# Substitutions in a Nanobody Directed at Corrinoid Adenosyltransferase

The starting design was a 121-residue nanobody (VHH) modelled against a bacterial corrinoid adenosyltransferase. All structures and outcomes described here were computed, and none was checked by experiment.

Target sequence: MTKKDKVMTRGGDKGETSLVDGSRIAKSSLRVNAYGTVDELNSVLGLVRCENLPDGLNDKILQLQNELFDLGCELATPAESAMAKNIPNVRQQQVDLLEQWLQETNDQLEPAGTFVLPGGSRASAALHLARTVTRRCERQLVALVESGEQINPCCLKFLNRLSDLCFVWARQCNDNGRSDVRWQPGPHIDD

Starting design: QVQLQESGGGLEQPGGSLRLSCATSGVTVRRAIMGWYRQAPGKQRELVATFSMRGKAFYADFVEGRFTISRDNAKNTVYLQMNGLRPEDTAVYYCHAARLSPGGLEWLNYWGQGTQVTVSS

The two are predicted to dock like this:
């Protein structure tokens, strides 16, 4: 039994990576971009969990991190791969749970009234970053779908709901919106 | 140092049985997708069965209920019980492991040397 995992493989030195079936693909491909950005999103959620969060939110984000890891693995697996059945896939019930959390959180928020700038608490700022990275994941997943790849529609639904959820959680972390930073259109424009 | 060592192949009659073993070191079978593939002369390697990280077995359509994949986590070994053998099952059978690298979503793939299964016609 080895006591350490091998960290350095050098298999990526030629700008390629391996999929679950051993096939090689360019690191710049739409598929690699999509799941690589999901990995980035998951890292941002890791930073969020370093902050002081409302009771229960840390555990919900940990659950999301596990589900995003699964989603990344699903995106890294072409639908025609013989290995596809072995990879967990995003299900509608996971999307429904995000919708439930979104509604529950939103019901507790003060009305925004105007647009909200990213900022406020450290947790809120990190969640706004997660929101924008999630939206980039969505764009890259749409690009992958438009390229002709068969992708489970629940993946896009999950990311779409997650971006909204990050927004309401960011507001939750600003005293349910009471300490949000508000946009003031053109405050320094001289007419 | 990942090693996959197949054993249990051999010559069998139609309708007979064989049990293949894949002794594994350097990869924990519980934490990898384990699989059996086969390759007949002049043909491409094809999936026979897999055992997912969550403990679910999946089989190629041609198996038709005749084969069973299993694992023994304590012995770090994966098995393929082959019943109802047919001449078309004649092939080299390979053990396969796919696991994620410690650093992220990069799959590492490992193959055994193969064990010959021959079913007389």
């Amino acid at each position: 039994m080895t006591k350490k995992d091998k960290v350095m493989t050098r298999g990526g030195d030629k700008g390629e990576t391996s999929l679950v079936d051993g096939s090689r693909i360019a690191k710049s491909s739409l598929r690699v971009n999509a799941y690589g950005t999901v990995d980035e999103l998951n890292s941002v959620l890791g930073l969020v969990r370093c902050e002081n969060l409302p009771d229960g939110l840390n555990d919900k984000i940990l659950q999301l991190q596990n589900e995003l890891f699964d989603l990344g693995c699903e995106l890294a697996t072409p639908a025609e791969s013989a290995m596809a059945k072995n990879i967990p896939n995003v299900r509608q019930q996971q999307v429904d749970l995000l919708e439930q959390w979104l509604q529950e959180t939103n019901d507790q928020l003060e009305p925004a009234g105007t647009f909200v700038l990213p900022g406020g608490s450290r947790a809120s700022a990190a969640l706004h970053l997660a929101r924008t990275v999630t939206r980039r994941c969505e764009r890259q997943l749409v690009a992958l779908v438009e390229s002709g790849e068969q992708i489970n529609p629940c993946c896009l639904k999950f990311l779409n709901r997650l971006s909204d959820l990050c927004f309401v959680w960011a507001r939750q972390c600003n005293d349910n919106g009471r300490s949000d930073v508000r946009w003031q259109p053109g405050p320094h424009i001289d007419d | 140092q990942v090693q996959l060592q197949e054993s249990g192949g051999g010559l069998e009659q139609p309708g007979g049985s064989l049990r293949l073993s894949c002794a594994t070191s350097g990869v924990t079978v519980r934490r990898a997708i384990m699989g059996w593939y086969r390759q007949a002369p002049g043909k491409q390697r094809e999936l026979v069965a897999t055992f997912s990280m969550r403990g679910k077995a999946f089989y190629a359509d041609f198996v038709e209920g005749r084969f069973t994949i299993s694992r023994d986590n304590a012995k770090n070994t994966v098995y393929l019980q082959m019943n109802g053998l047919r001449p078309e099952d004649t092939a080299v059978y390979y053990c396969h492991a796919a696991r994620l690298s410690p650093g992220g979503l990069e799959w590492l793939n490992y193959w055994g040397q193969g064990t010959q299964v021959t079913v007389s016609s």

Residues are numbered sequentially along each chain, without an antibody numbering scheme. The binder's I33 (CDR1), L47 (framework), and T50, S52 and F58 (CDR2) gathered around target residues A82 to N86. In CDR3, R99 formed a salt bridge with target D5, while L100 and L105 rested on the target's helical F69 and Y35. Binder W107 lay against target L19, V20 and I87, L108 met target T9, and N109 hydrogen-bonded to the target backbone at L19 and G22.

Each new design was made from, and compared with, the best so far, called the incumbent.

1. The first substitution was F58→R in CDR2, where the phenylalanine had rested against target K85 and N86. It seemed to diminish predicted affinity, and no reliable pose emerged. A positive charge beside the target's lysine may have been unfavorable. The starting design remained the incumbent.

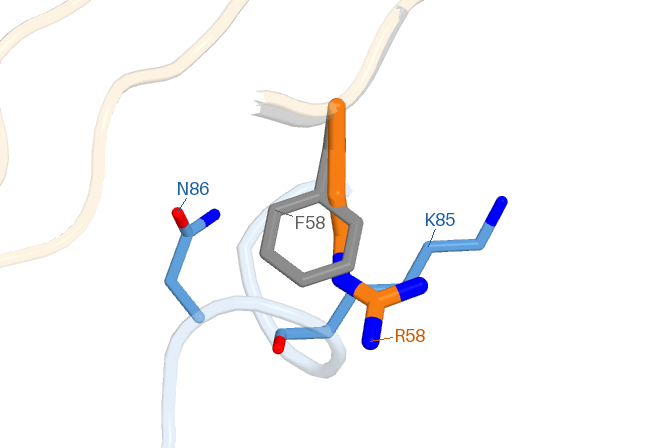
F58→R near target K85 and N86, with the variant laid onto the earlier pose; in the close-ups, old side chains are gray, new ones orange and target residues blue. The close-ups each come from a single predicted structure, whose polar contacts are dashed; the text goes by what most predictions agree on, which may be fewer bonds.

2. In T50→L + H96→M, the CDR2 threonine had hydrogen-bonded to target N86, and the CDR3 histidine had grazed target V20 and M83. With both applied, predicted binding went down, and the binder could not be placed with confidence. Leucine lacks threonine's hydroxyl, a plausible cost, but the two effects were not separated. Neither substitution was kept.

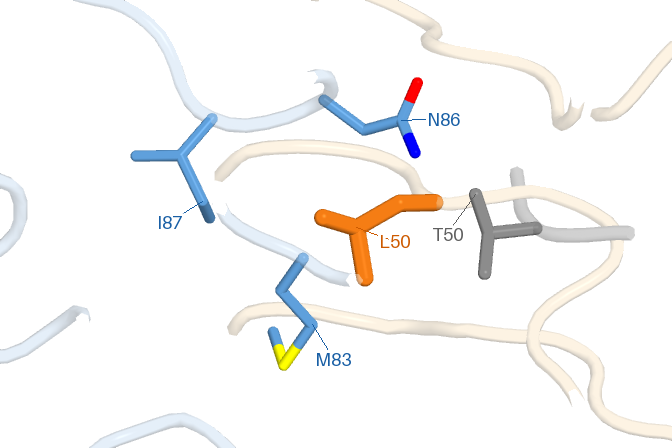
T50→L beside target M83, N86 and I87.

3. I33→W + E106→N replaced a CDR1 residue lying against target M83 and N86 and a CDR3 residue at the fringe of target T9 and T17. This yielded a binder predicted to grip less firmly than the incumbent, and it was discarded. Its pose was uncertain. Tryptophan may have been too bulky for the space, although E106→N could also have contributed.

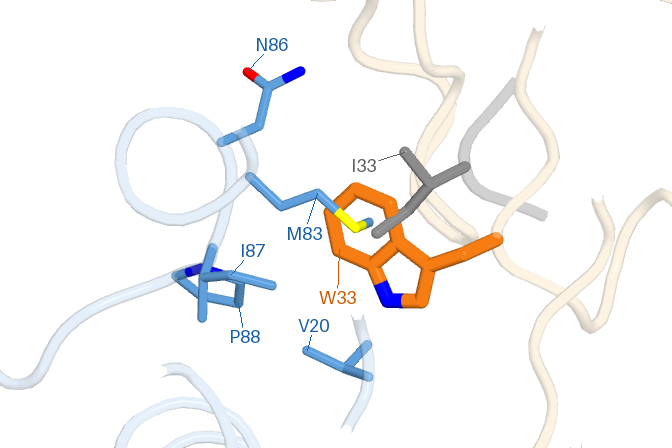
I33→W among target V20, M83, N86, I87 and P88.

4. R54→W altered a CDR2 arginine that had only brushed target P88. Where it was made, predicted affinity climbed. The tryptophan lay against target D70, C73, I87 and P88 and hydrogen-bonded to D70. An indole probably suited this patch because its broad face can cover nonpolar side chains while its NH serves a carboxylate. This design became the incumbent.

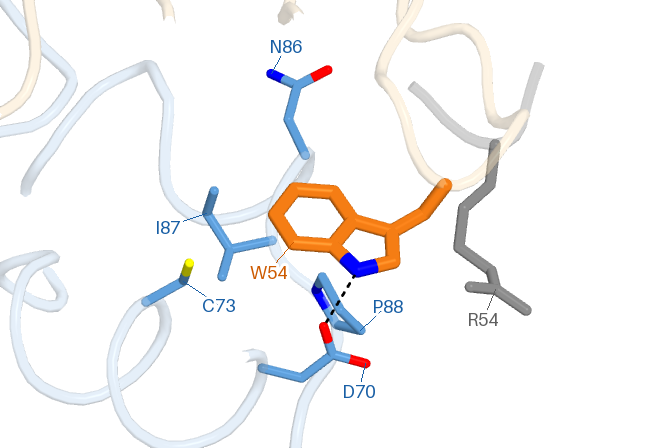
R54→W with target D70, C73, N86, I87 and P88.

5. F58→Y added a hydroxyl to the CDR2 ring that lay against target K85 and N86. The predicted result was binding essentially unaffected. Tyrosine retained only the K85 contact, while elsewhere binder N76 reached target K3 and binder E106 met target T17. The hydroxyl found no evident partner, and the incumbent stood.

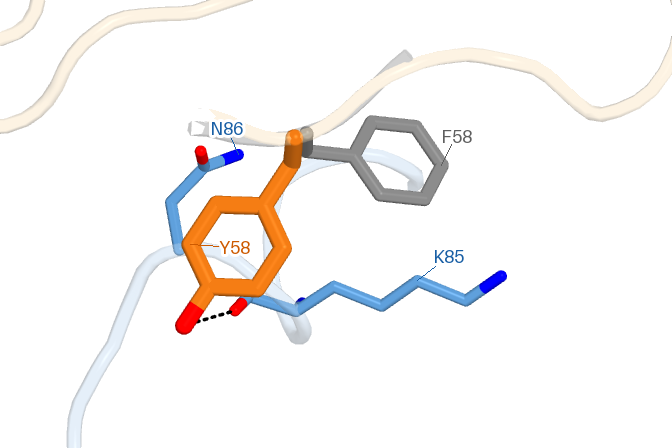
F58→Y beside target K85 and N86.

6. P102→G + W107→L changed two CDR3 residues. The proline had touched target V7, and the tryptophan had covered target L19, V20 and C73 while pairing its backbone with that of target S18. The pair seemed to diminish predicted affinity sharply and was rejected. No dependable pose remained. A looser loop and a smaller hydrophobic side chain were both possible causes.

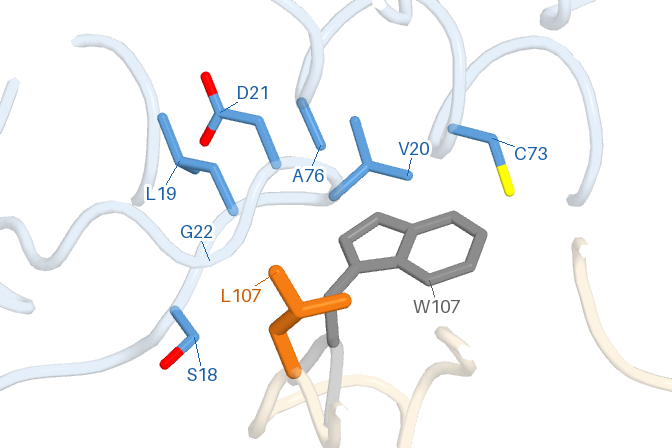
W107→L near target S18 to G22, C73 and A76, with the variant laid onto the earlier pose.

7. V27→T exchanged a CDR1 valine that had scarcely reached target D5. With it applied, predicted binding stayed flat. The threonine made no lasting contact, suggesting that this position lay at the margin of the interface. It was not carried forward.

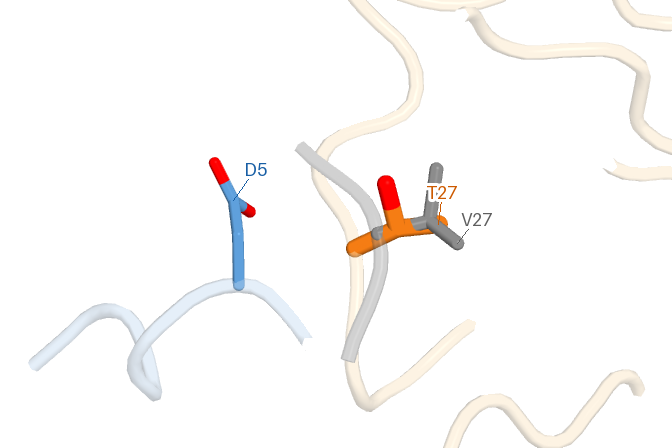
V27→T near target D5.

8. In G26→R + F58→H, the CDR1 glycine had skirted target K4, D5 and K6, and the CDR2 phenylalanine had contacted target K85 and N86. The resulting binder was expected to grip about as firmly as the incumbent. The arginine only grazed target M1 and T2. The histidine preserved both ring contacts and hydrogen-bonded to the K85 backbone, so it appeared an adequate stand-in. The incumbent was retained.

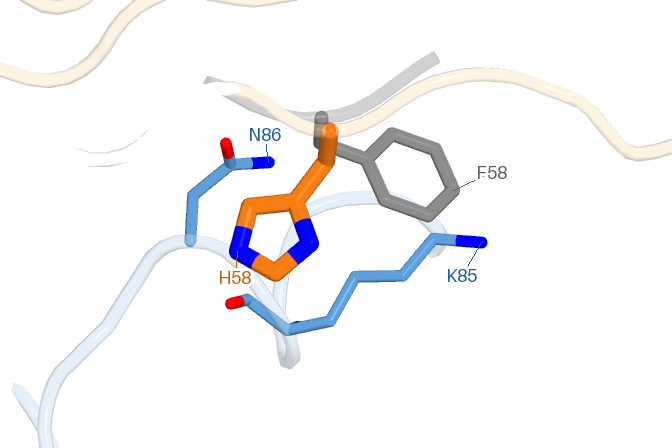
F58→H beside target K85 and N86.

9. G103→D + L108→P fell in CDR3, where the glycine had lightly touched target D39 and the leucine had leaned on target T9. Where these were made, predicted affinity was preserved. The aspartate stayed at the edge of D39, and the proline only skimmed target T9 and S18. Binder M53 gained contact with target F69, while binder T50 lost contact with target M83. These small changes may have balanced, and neither substitution was adopted.

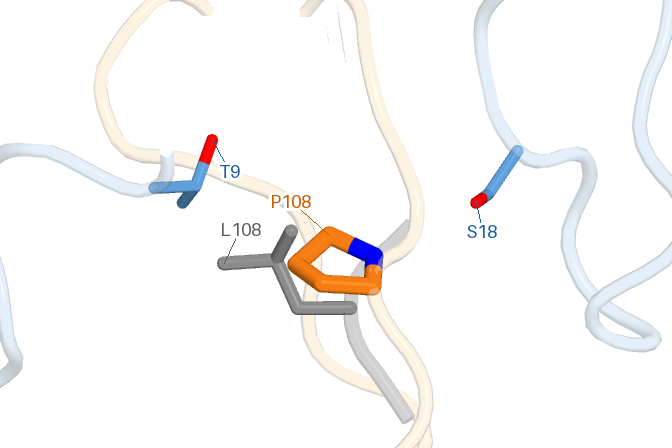
L108→P near target T9 and S18.

10. A57→D + F58→N changed CDR2 neighbors: an alanine with no steady contact and the phenylalanine against target K85 and N86. The predicted result was greatly improved binding. The asparagine still touched K85 and hydrogen-bonded to the backbone of target A82, while the aspartate grazed N86. Binder S52 and the backbone of binder K56 gained hydrogen bonds to N86, although binder T50 lost contact with target M83. A small amide may have let the loop settle, and the acid may have complemented nearby K85, but neither could be credited alone. Both entered the incumbent.

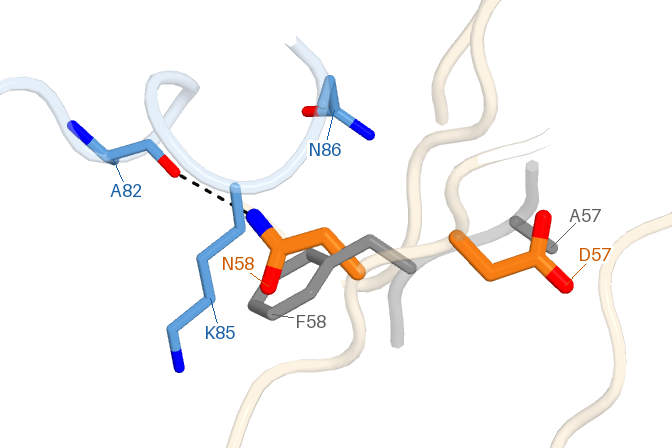
A57→D + F58→N with target A82, K85 and N86.

11. L100→G removed the CDR3 side chain that rested on target F69. This seemed to diminish predicted affinity. Glycine made no steady contact, so the cost probably came from giving up nonpolar packing against the ring, perhaps with added loop flexibility. Leucine was kept.

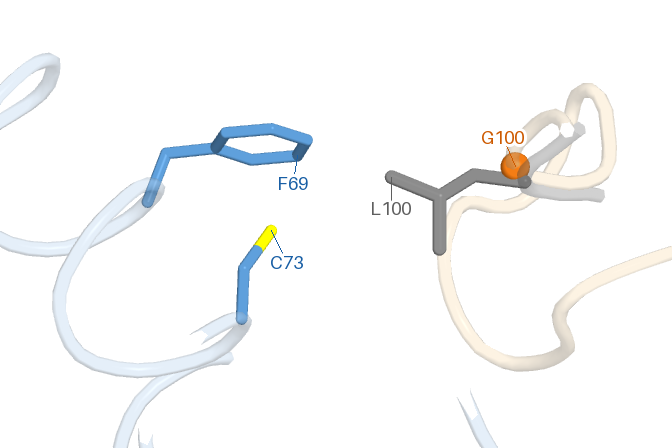
L100→G near target F69 and C73.

12. In L105→H + W107→F, both in CDR3, the leucine had contacted target D39, and the tryptophan had covered target L19 and V20 with a backbone hydrogen bond to target S18. With these applied, predicted binding went down. The histidine reached target Y35, D39, F69, G72 and C73 and hydrogen-bonded to the F69 backbone, but the phenylalanine packed only against target I87. Binder E106 also lost its contact with S18 and a salt bridge to target R24, while binder A98 met target M83. Losses along the target strand may have outweighed the new contacts, and the pair was set aside.

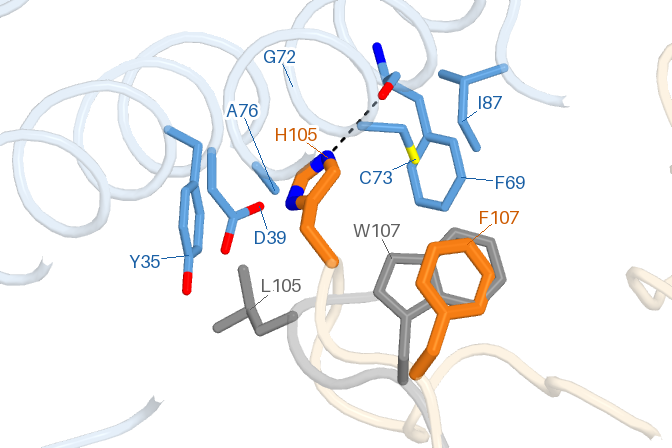
L105→H + W107→F with target Y35, D39, F69, G72, C73, A76 and I87, the old binder laid onto the new pose.

13. W54→R + R99→E replaced the CDR2 tryptophan on target D70, C73, I87 and P88 and the CDR3 arginine paired with target D5. This yielded a binder predicted to grip far less firmly, and the incumbent stood. The new arginine touched only P88, and the glutamate made no steady contact. Binder S52 and K56 lost their hydrogen bonds to target N86, though binder N58 gained one. Design 4 suggested that losing the tryptophan was costly, and repulsion from D5 may have added to the loss.

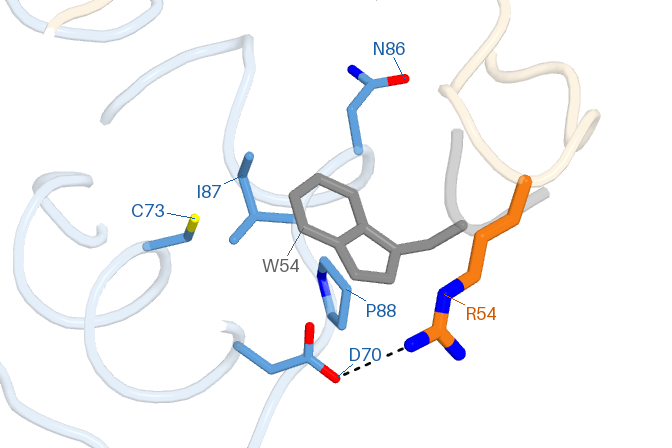
W54→R with target D70, C73, N86, I87 and P88.

14. R99→G + N109→H altered the CDR3 arginine that bridged to target D5 and the CDR3 asparagine resting on target G22. Where both were made, predicted affinity was preserved. The salt bridge vanished, while the histidine lay along target V20, D21 and G22 and hydrogen-bonded to the backbone of target L19, V20 and G22. Either the bridge mattered little or the histidine compensated. The pair was not adopted.

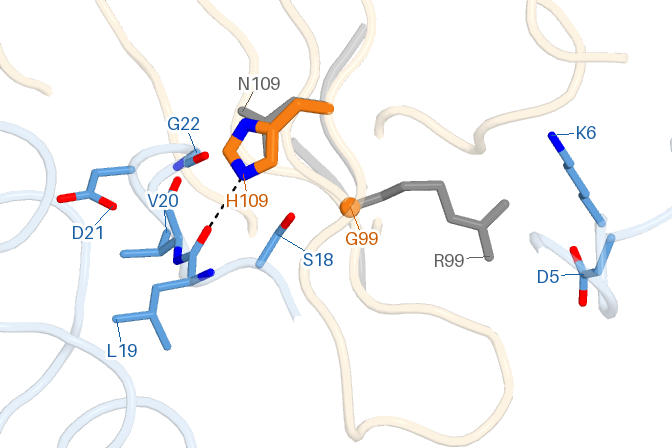
R99→G + N109→H with target D5, K6 and S18 to G22.

15. In A98→Y + L100→E, both in CDR3, the alanine had just reached target V20 and M83, and the leucine had lain on target F69. The predicted result was much poorer binding. The tyrosine packed against target L19 and V20 and hydrogen-bonded to their backbone, and the glutamate still touched F69. Binder W107 gained target C73, but binder K56 lost target I87 and P88, and binder E106 lost target S18. A charge against a nonpolar ring, crowding by the tyrosine, or both could have been responsible. The design was rejected.

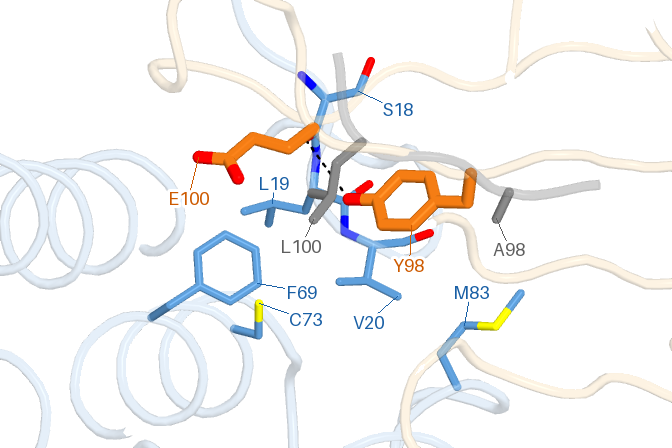
A98→Y + L100→E with target S18, L19, V20, F69, C73 and M83.

16. A98→G removed the CDR3 methyl group that had grazed target V20 and M83. It seemed to diminish predicted affinity. Glycine made no steady contact, while binder W107 gained packing against target S18. The contacts explained little, though glycine may have loosened the loop. Alanine was kept.

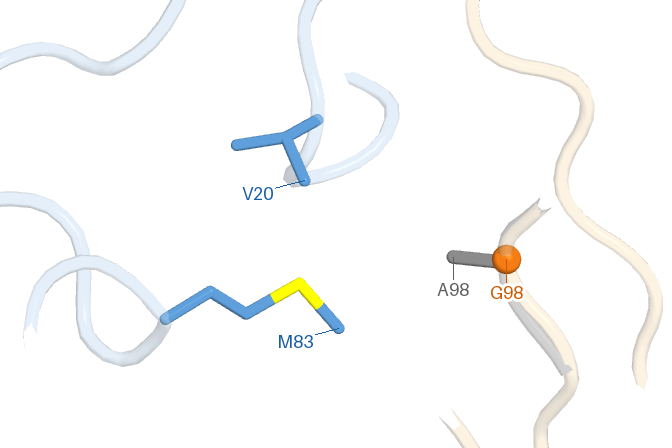
A98→G near target V20 and M83.

17. H96→F changed a histidine at the base of CDR3 that had only brushed target M83. With it applied, predicted binding went up. The phenylalanine packed against M83, and binder N58 and the backbone of binder T50 gained hydrogen bonds to target N86. A nonpolar ring probably suited the methionine and may have steadied the neighboring polar contacts. This design became the incumbent.

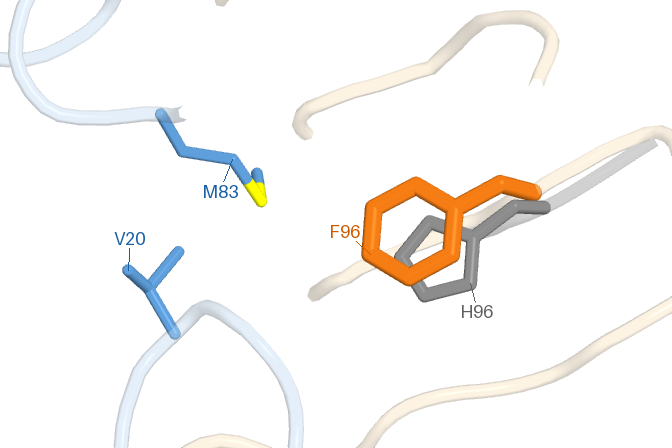
H96→F beside target V20 and M83.

18. W107→L, now made alone, replaced the CDR3 tryptophan that covered target L19 and V20 and paired its backbone with target S18. It yielded a binder predicted to grip far less firmly, and it was rejected. The leucine retained only V20, and the pose shifted. Binder T50 and N58 lost their recently gained hydrogen bonds to target N86, while binder K56 formed one to the backbone of target I87. As designs 6 and 12 had hinted, the large indole probably held CDR3 against the target strand.

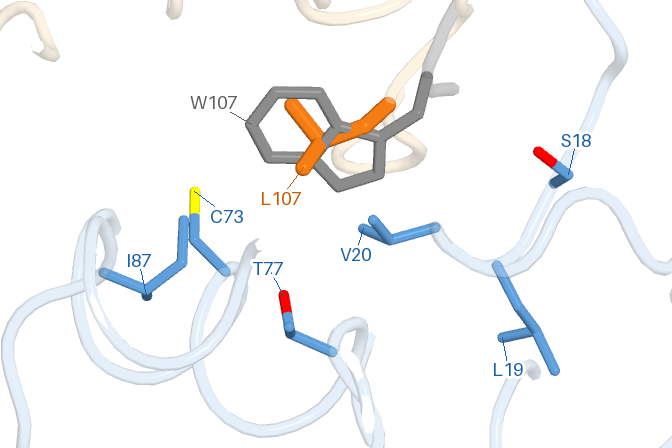
W107→L with target S18, L19, V20, C73, T77 and I87.

The best design overall was design 17, carrying R54→W + A57→D + F58→N + H96→F. It was predicted to bind far better than the starting design, and its interface was modelled with confidence.

Final design: QVQLQESGGGLEQPGGSLRLSCATSGVTVRRAIMGWYRQAPGKQRELVATFSMWGKDNYADFVEGRFTISRDNAKNTVYLQMNGLRPEDTAVYYCFAARLSPGGLEWLNYWGQGTQVTVSS

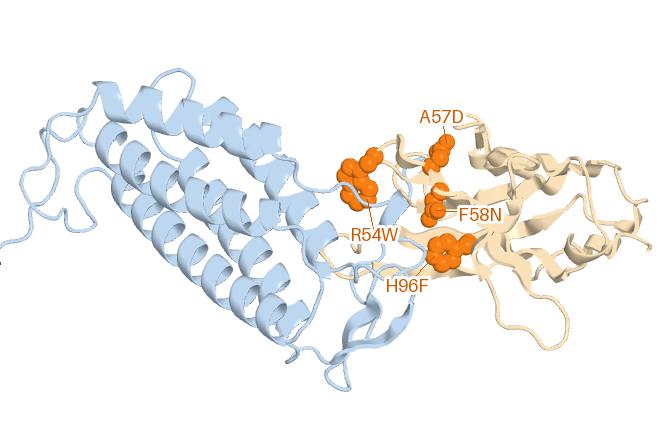
The whole final complex, with the target pale blue, the binder pale orange, and side chains that differ from the start shown as orange spheres.

The predictions favored a binder with large aromatic residues on the target's nonpolar patches: W107 over target L19 and V20, W54 across target C73, I87 and P88 with a hydrogen bond to D70, and F96 against target M83. They also favored leucine at binder position 100, facing target F69, and alanine at 98. Around target N86 they favored a network of hydrogen bonds from binder T50, S52, N58 and the K56 backbone, with D57 and N58 supported only as a pair.

Substitutions at binder positions 26, 27, 103 and 108 brought no predicted gain in the designs tried, and the R99 salt bridge could be given up when H109 was present. The predictions argued against shrinking W107, placing arginine at 54 or 58, and introducing glycine at 98 or 100. Bulkier residues at 33 and 98, leucine at 50, and glutamate at 99 or 100 also warranted caution, although each was tested only alongside another substitution.